# A minibinder at the strand edge of an imine deaminase

The starting design was an 82-residue minibinder that lay along an exposed strand of its target, a reactive intermediate/imine deaminase from candidate phyla bacteria. All structures and binding outcomes described here were computed, not measured.

Target sequence: MRPEIVFTKAAPKTGFSEGQESPIAQGVKCGDFVFVSGQGPLDPVTRQVVSDDLAEQTRVTLDNVNKVLEAAGTSLANVVKVGVFLRDMKDFDTFNRVFREYFKGVQPARTTVEAAAPRQGVNVEIDAIAWVPR

Starting design: GLSPAERAKFRAAAEDAGRFLTGAFPDFSYAIQSLDLDDDGTITARVRVYPSDVGPDSDDPDARTYYLRFQDNNPDNIIIRE

Folding the sequences together gives this model.
Amino acid sequence: MRPEIVFTKAAPKTGFSEGQESPIAQGVKCGDFVFVSGQGPLDPVTRQVVSDDLAEQTRVTLDNVNKVLEAAGTSLANVVKVGVFLRDMKDFDTFNRVFREYFKGVQPARTTVEAAAPRQGVNVEIDAIAWVPR
Amino acid sequence: GLSPAERAKFRAAAEDAGRFLTGAFPDFSYAIQSLDLDDDGTITARVRVYPSDVGPDSDDPDARTYYLRFQDNNPDNIIIRE
């Protein structure tokens, strides 16, 4: 099965853009899976970081991941793996509380590391792999 | 032939494909070569995207064919491959 590029206007813009082409897609569908590029806590319309509150950043980030998943025909309920990048590991308990609510009943595989994001004010970034039901 | 609802779906898919292609390939022309209803109710457009100084049937290396559809027929949610 050839990979397919997934793009949604409901998530922050990546990939196909007028006059400038990103080297990455929002998501790539291949076989039974979709691979979602790392999302941050950006408002999909303004593309600004929404808050300095880590819990709110996590919610917006996961909502952005889910928008790409929905564009691929799936949802957070079918996520099998996440990568989590926290600016400051002191925020782990706050992050994990929100994560637990979003993935109640799902239990995806997860790696969480401390890392700086490429954009100022971003304190969490999350990528994902999800199963796409037939 | 087609019911009014089916014709509306094909018309909408063609319009949505045109809007997407115009934004995604701003210096190119496009031609919708076919619209096919898939088993899941989505419509896949086979589209030719080509430099504006040639035709849709050109063998110019920059002229390419794409298969484009919208998840659940939502024009904000695009699936595309060559």

The binder's fourth strand and the preceding loop paired with the target through backbone hydrogen bonds, joining Asp76, Ile78 and Ile80 to target Lys9, Phe7 and Ile5, respectively. From the first helix, Phe20 and Ala24 rested against target Phe16, while Arg69 on the third strand formed a salt bridge with target Glu4.

## The first helix and the loops

With alanine 24 changed to tryptophan, the complex was predicted to be tighter than with the starting design. The alanine had touched target Phe16, whereas the indole lay against target Phe7, plausibly burying more nonpolar surface. The change was carried forward.

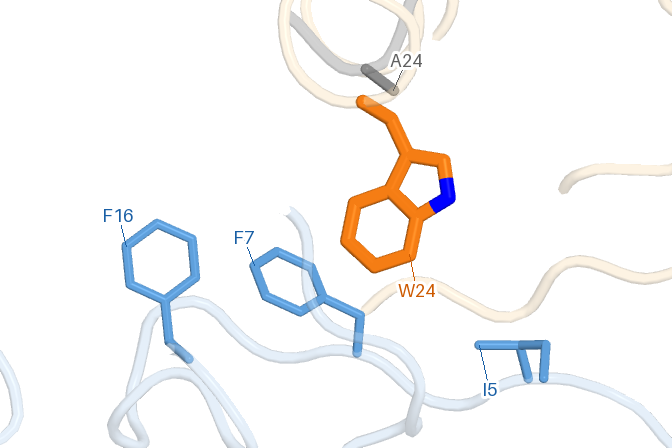
Alanine 24 to tryptophan, with the old side chain gray, the new one orange, and target Ile5, Phe7 and Phe16 blue. Only one of the repeated predictions is pictured each time, with dashes for its possible hydrogen bonds; the discussion ignores those that don't recur across predictions.

Changing arginine 69 to alanine, together with glutamine 71, proline 75 and aspartate 76 to tyrosine, greatly diminished predicted affinity relative to the best design so far. Arg69 had paired with target Glu4, Gln71 had met target Ala71 and Gly73, and the other two had bordered target Lys9. The variant could not be placed reliably, so the lost charge and a crowded loop remained only possible causes.

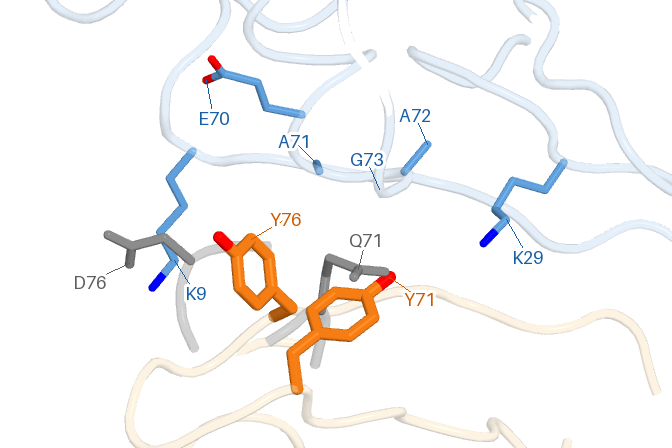
Aspartate 76 and glutamine 71 to tyrosine, overlaid on the earlier pose near target Lys9, Ala71 and Gly73.

After phenylalanine 25 was changed to glutamate, modelled binding rose above that of the best design so far. Neither loop residue contacted the target consistently, but binder Asp16 gained contact with target Phe7 and a salt bridge to Lys9, and binder Phe20 reached target Ile5. Meanwhile Trp24 left target Phe7, and Gln71 left target Gly73. The change was kept, its benefit perhaps arising from a resettled helix.

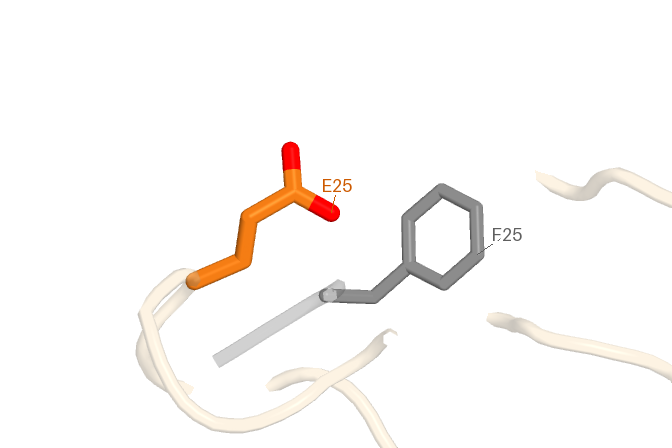
Phenylalanine 25 to glutamate, with the old binder overlaid on the new pose.

A variant combining alanine 5 to glutamate, alanine 13 to glycine and leucine 37 to arginine gave a tighter predicted complex and became the best design so far. These positions, in the first helix and first strand, had no lasting target contact before or after. Binder Asp16 now also packed against target Lys9, but the contacts otherwise left the gain unexplained.

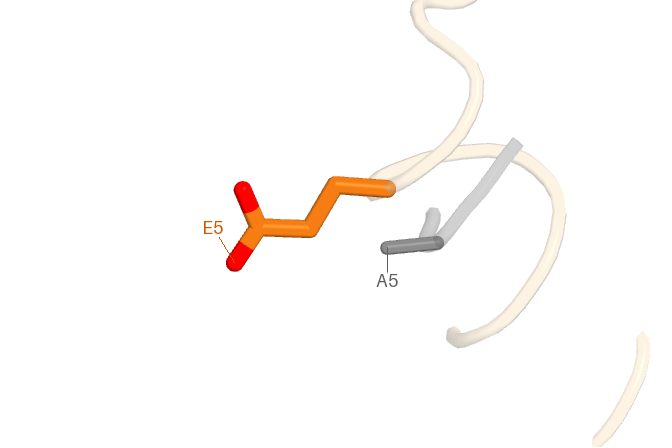
Alanine 5 to glutamate, with no target residue near enough to be drawn.

Changing arginine 19 to glutamate, leucine 21 to valine, threonine 22 to alanine and tryptophan 24 to methionine improved predicted affinity further. The first three helix positions made no steady contact in either form. Trp24 had by then only grazed target Glu21 and Ser22, and Met24 merely brushed target Ile5, so no contact accounted for the result. All four changes were carried forward.

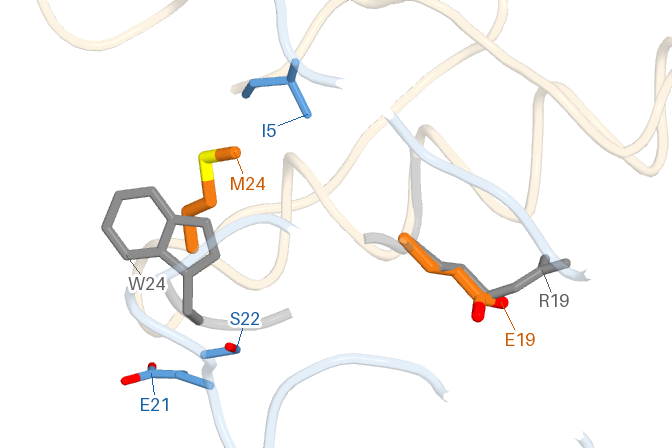
Tryptophan 24 to methionine and arginine 19 to glutamate, with target Ile5, Glu21 and Ser22.

## Around target Glu4 and Phe7

With methionine 24 changed to threonine, arginine 69 to glutamate and arginine 81 to lysine, modelled binding fell below that of the best design so far. Thr24 stayed peripheral, and Lys81 preserved the contact with target Glu4. Glu69, however, gave up the salt bridge to that residue, and binder Gln71 lost target Ala71 and Gly73. Charge reversal near an acidic residue was a plausible cause, though it was not tested alone.

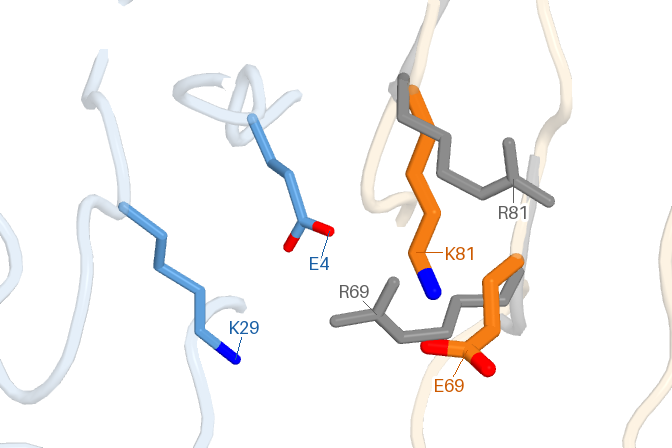
Arginine 81 to lysine and arginine 69 to glutamate, with target Glu4 and Lys29.

The variant bearing arginine 69 to valine, glutamine 71 to histidine, aspartate 76 to isoleucine and isoleucine 78 to tyrosine was expected to form a far looser complex than the best design so far. The original residues had engaged target Glu4, Ala71, Lys9 and Phe7, respectively. No dependable binding arrangement emerged, and the loss could not be assigned to any one change.

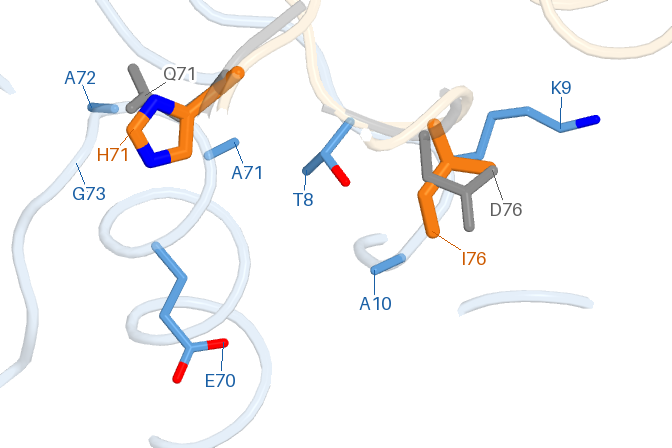
Aspartate 76 to isoleucine and glutamine 71 to histidine, with target Thr8, Lys9, Ala71 and Gly73.

Changing phenylalanine 20 to tyrosine left predicted affinity about level with the best design so far. The phenyl ring had nestled against target Ile5, Phe7 and Ala25; tyrosine kept only Phe7 but added a hydrogen bond to the backbone of target Ile24. The polar gain may have offset the lost packing, and Phe20 was retained.

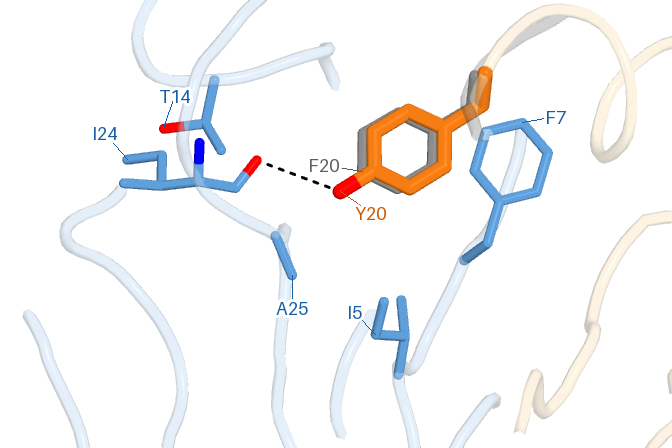
Phenylalanine 20 to tyrosine, with target Ile5, Phe7, Ile24 and Ala25.

After aspartate 16 was changed to tryptophan, glutamate 25 to valine, glutamine 71 to leucine and isoleucine 78 to tyrosine, modelled binding dropped far below that of the best design so far. The variant's position on the target was uncertain. Tryptophan could not reproduce the salt bridge to target Lys9, and tyrosine may have fitted poorly where Ile78 had met target Phe7, but neither effect was isolated.

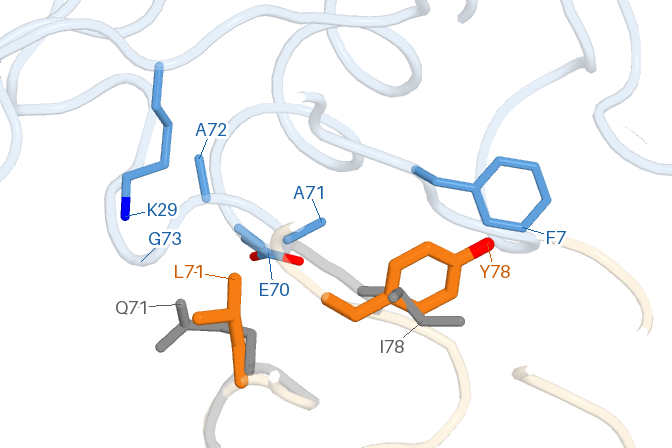
Glutamine 71 to leucine and isoleucine 78 to tyrosine, overlaid on the earlier pose near target Phe7, Ala71 and Gly73.

## The fourth strand and its adjoining loops

With aspartate 76 and isoleucine 80 changed to threonine, and glutamate 82 to histidine, the predicted complex was much looser than that of the best design so far. No trustworthy pose was obtained. Asp76 had bonded to target Thr8 and Lys9, Ile80 had covered target Ile5 and Phe7, and Glu82 had formed a salt bridge with target Arg2. Losing nonpolar surface and charge pairing may both have contributed.

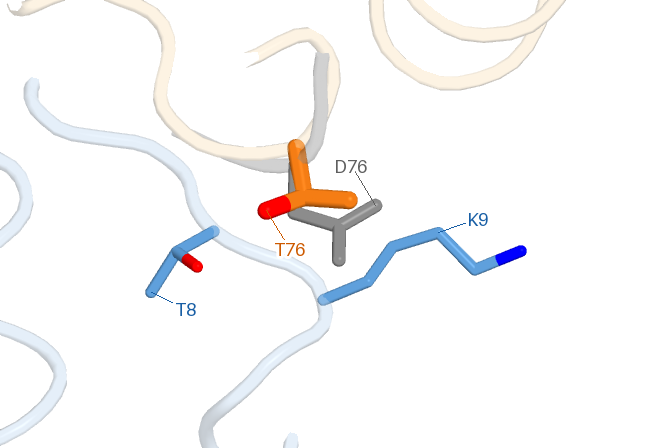
Aspartate 76 to threonine, with target Thr8 and Lys9.

Changing aspartate 76 to glutamine alone roughly preserved the predicted affinity of the best design so far. Glutamine kept the same hydrogen bonds to target Thr8 and Lys9, although binder Asp16 lost its salt bridge to Lys9. Reliance on backbone bonding probably explained the tolerance. The change was not adopted.

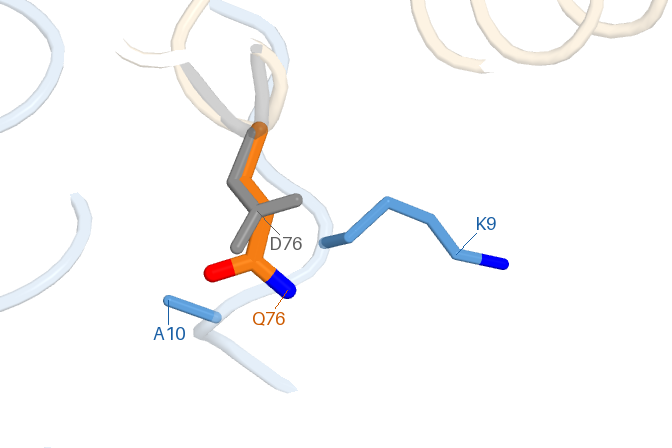
Aspartate 76 to glutamine, with target Lys9 and Ala10.

When isoleucine 80 was changed to tryptophan, computed binding moved sharply downward from the best design so far. Tryptophan held the backbone bond and packing with target Ile5 but lost Phe7. Binder Phe20 also parted from target Ile5 and Ala25, and Arg81 from target Glu4, suggesting that the indole was too bulky for this closely fitted cluster.

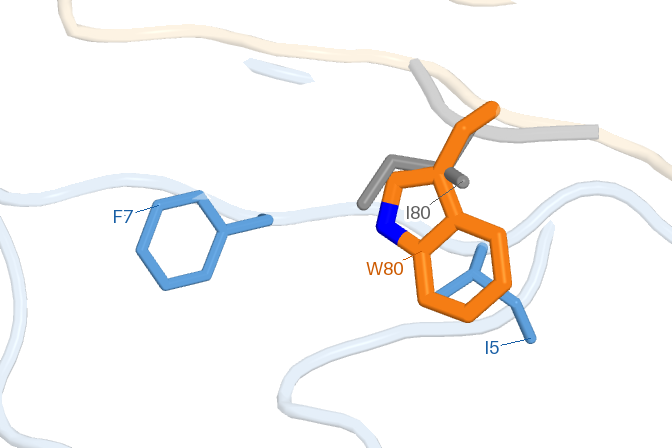
Isoleucine 80 to tryptophan, with target Ile5 and Phe7.

Combining alanine 17 to leucine, phenylalanine 20 to valine, isoleucine 79 to leucine and arginine 81 to glutamate gave a far looser predicted complex than the best design so far. Leu17 pressed closer to target Phe7, which Asp16 relinquished, and the smaller Val20 no longer reached target Ile5 or Ala25. Leu79 kept its neighbours and added target Lys29. Glu81 gained a salt bridge to target Arg2 but brought negative charge near Glu4. Lost packing and repulsion may have outweighed the new contacts.

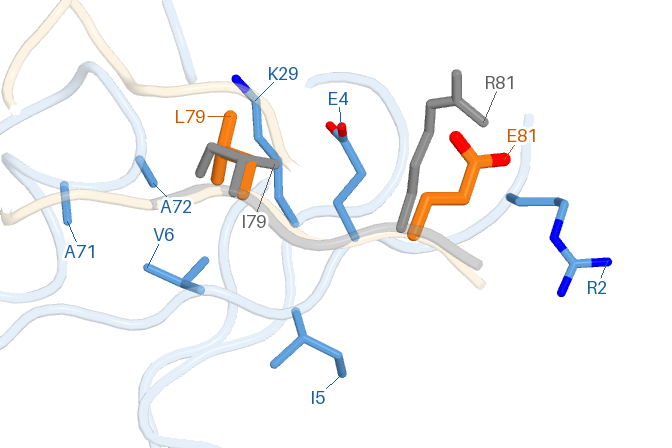
Isoleucine 79 to leucine and arginine 81 to glutamate, with target Arg2, Glu4, Val6 and Lys29.

Changing isoleucine 79 to threonine diminished predicted affinity relative to the best design so far. Isoleucine had lain against target Glu4 and Val6, whereas the smaller, more polar threonine only skimmed the surface, and binder Arg69 lost its salt bridge. New contacts from Ala17 and Met24 to target Phe7 and Ile5 apparently did not compensate.

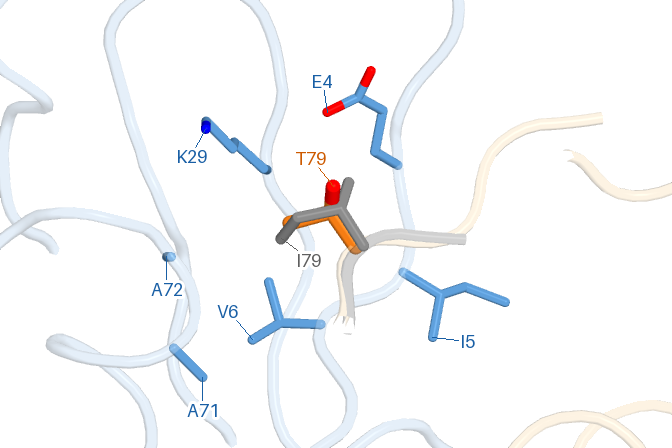
Isoleucine 79 to threonine, with target Glu4, Val6 and Lys29.

After isoleucine 79 was changed to glutamate, modelled binding fell far below that of the best design so far. The carboxylate formed a salt bridge with target Lys29 but sat near the like-charged Glu4. Packing against target Val6 disappeared, as did that of binder Arg81 against Glu4. As with threonine, lost nonpolar contact probably mattered, here compounded by repulsion.

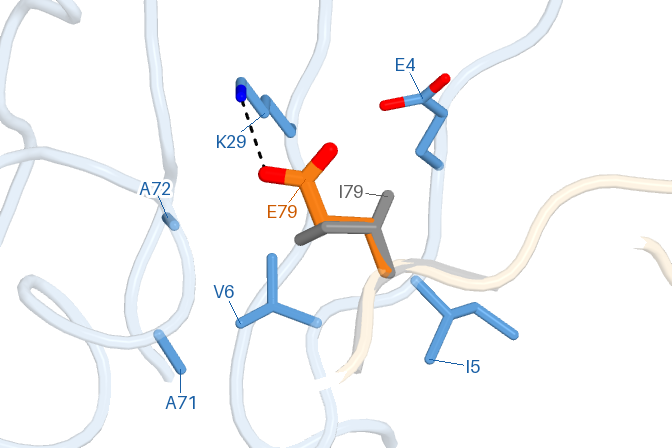
Isoleucine 79 to glutamate, with target Glu4, Val6 and Lys29.

With glutamine 71 changed to leucine, the complex was predicted to be looser than with the best design so far. Leucine kept contact with target Ala71 but lost Gly73. The longer, polar glutamine may better suit this end of a target helix, where backbone groups tend to be exposed.

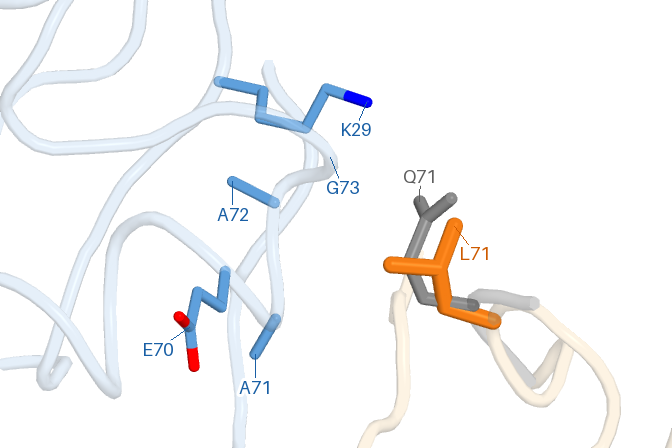
Glutamine 71 to leucine, with target Glu70, Ala71, Ala72 and Gly73.

## The interface as a whole

The best design overall was the variant that introduced Met24, and it was predicted to bind far better than the starting design. It differed by Glu5, Gly13, Glu19, Val21, Ala22, Met24, Glu25 and Arg37, all outside the main contacts of its confidently modelled interface.

Final design: GLSPEERAKFRAGAEDAGEFVAGMEPDFSYAIQSLDRDDDGTITARVRVYPSDVGPDSDDPDARTYYLRFQDNNPDNIIIRE

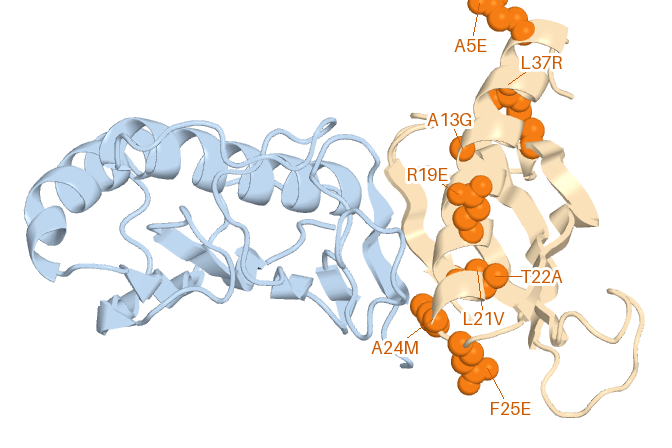
The final complex, with the target pale blue, the binder pale orange and the changed side chains as orange spheres.

The predictions favored a binder whose residues 76 to 80 paired with the target's strand edge, with isoleucines at 78, 79 and 80 covering target Ile5, Val6 and Phe7. They also favored an aromatic ring at binder position 20 and glutamine at 71, while 76 accepted aspartate or glutamine. Around this core, binder Asp16, Arg69 and Glu82 complemented target Lys9, Glu4 and Arg2. The predictions argued against great bulk at 80, small polar or acidic residues at 79 and, less directly, other acids near target Glu4 or replacing several core contacts at once. Predicted gains came from changes largely in and around the first helix, with the pairing strand left intact.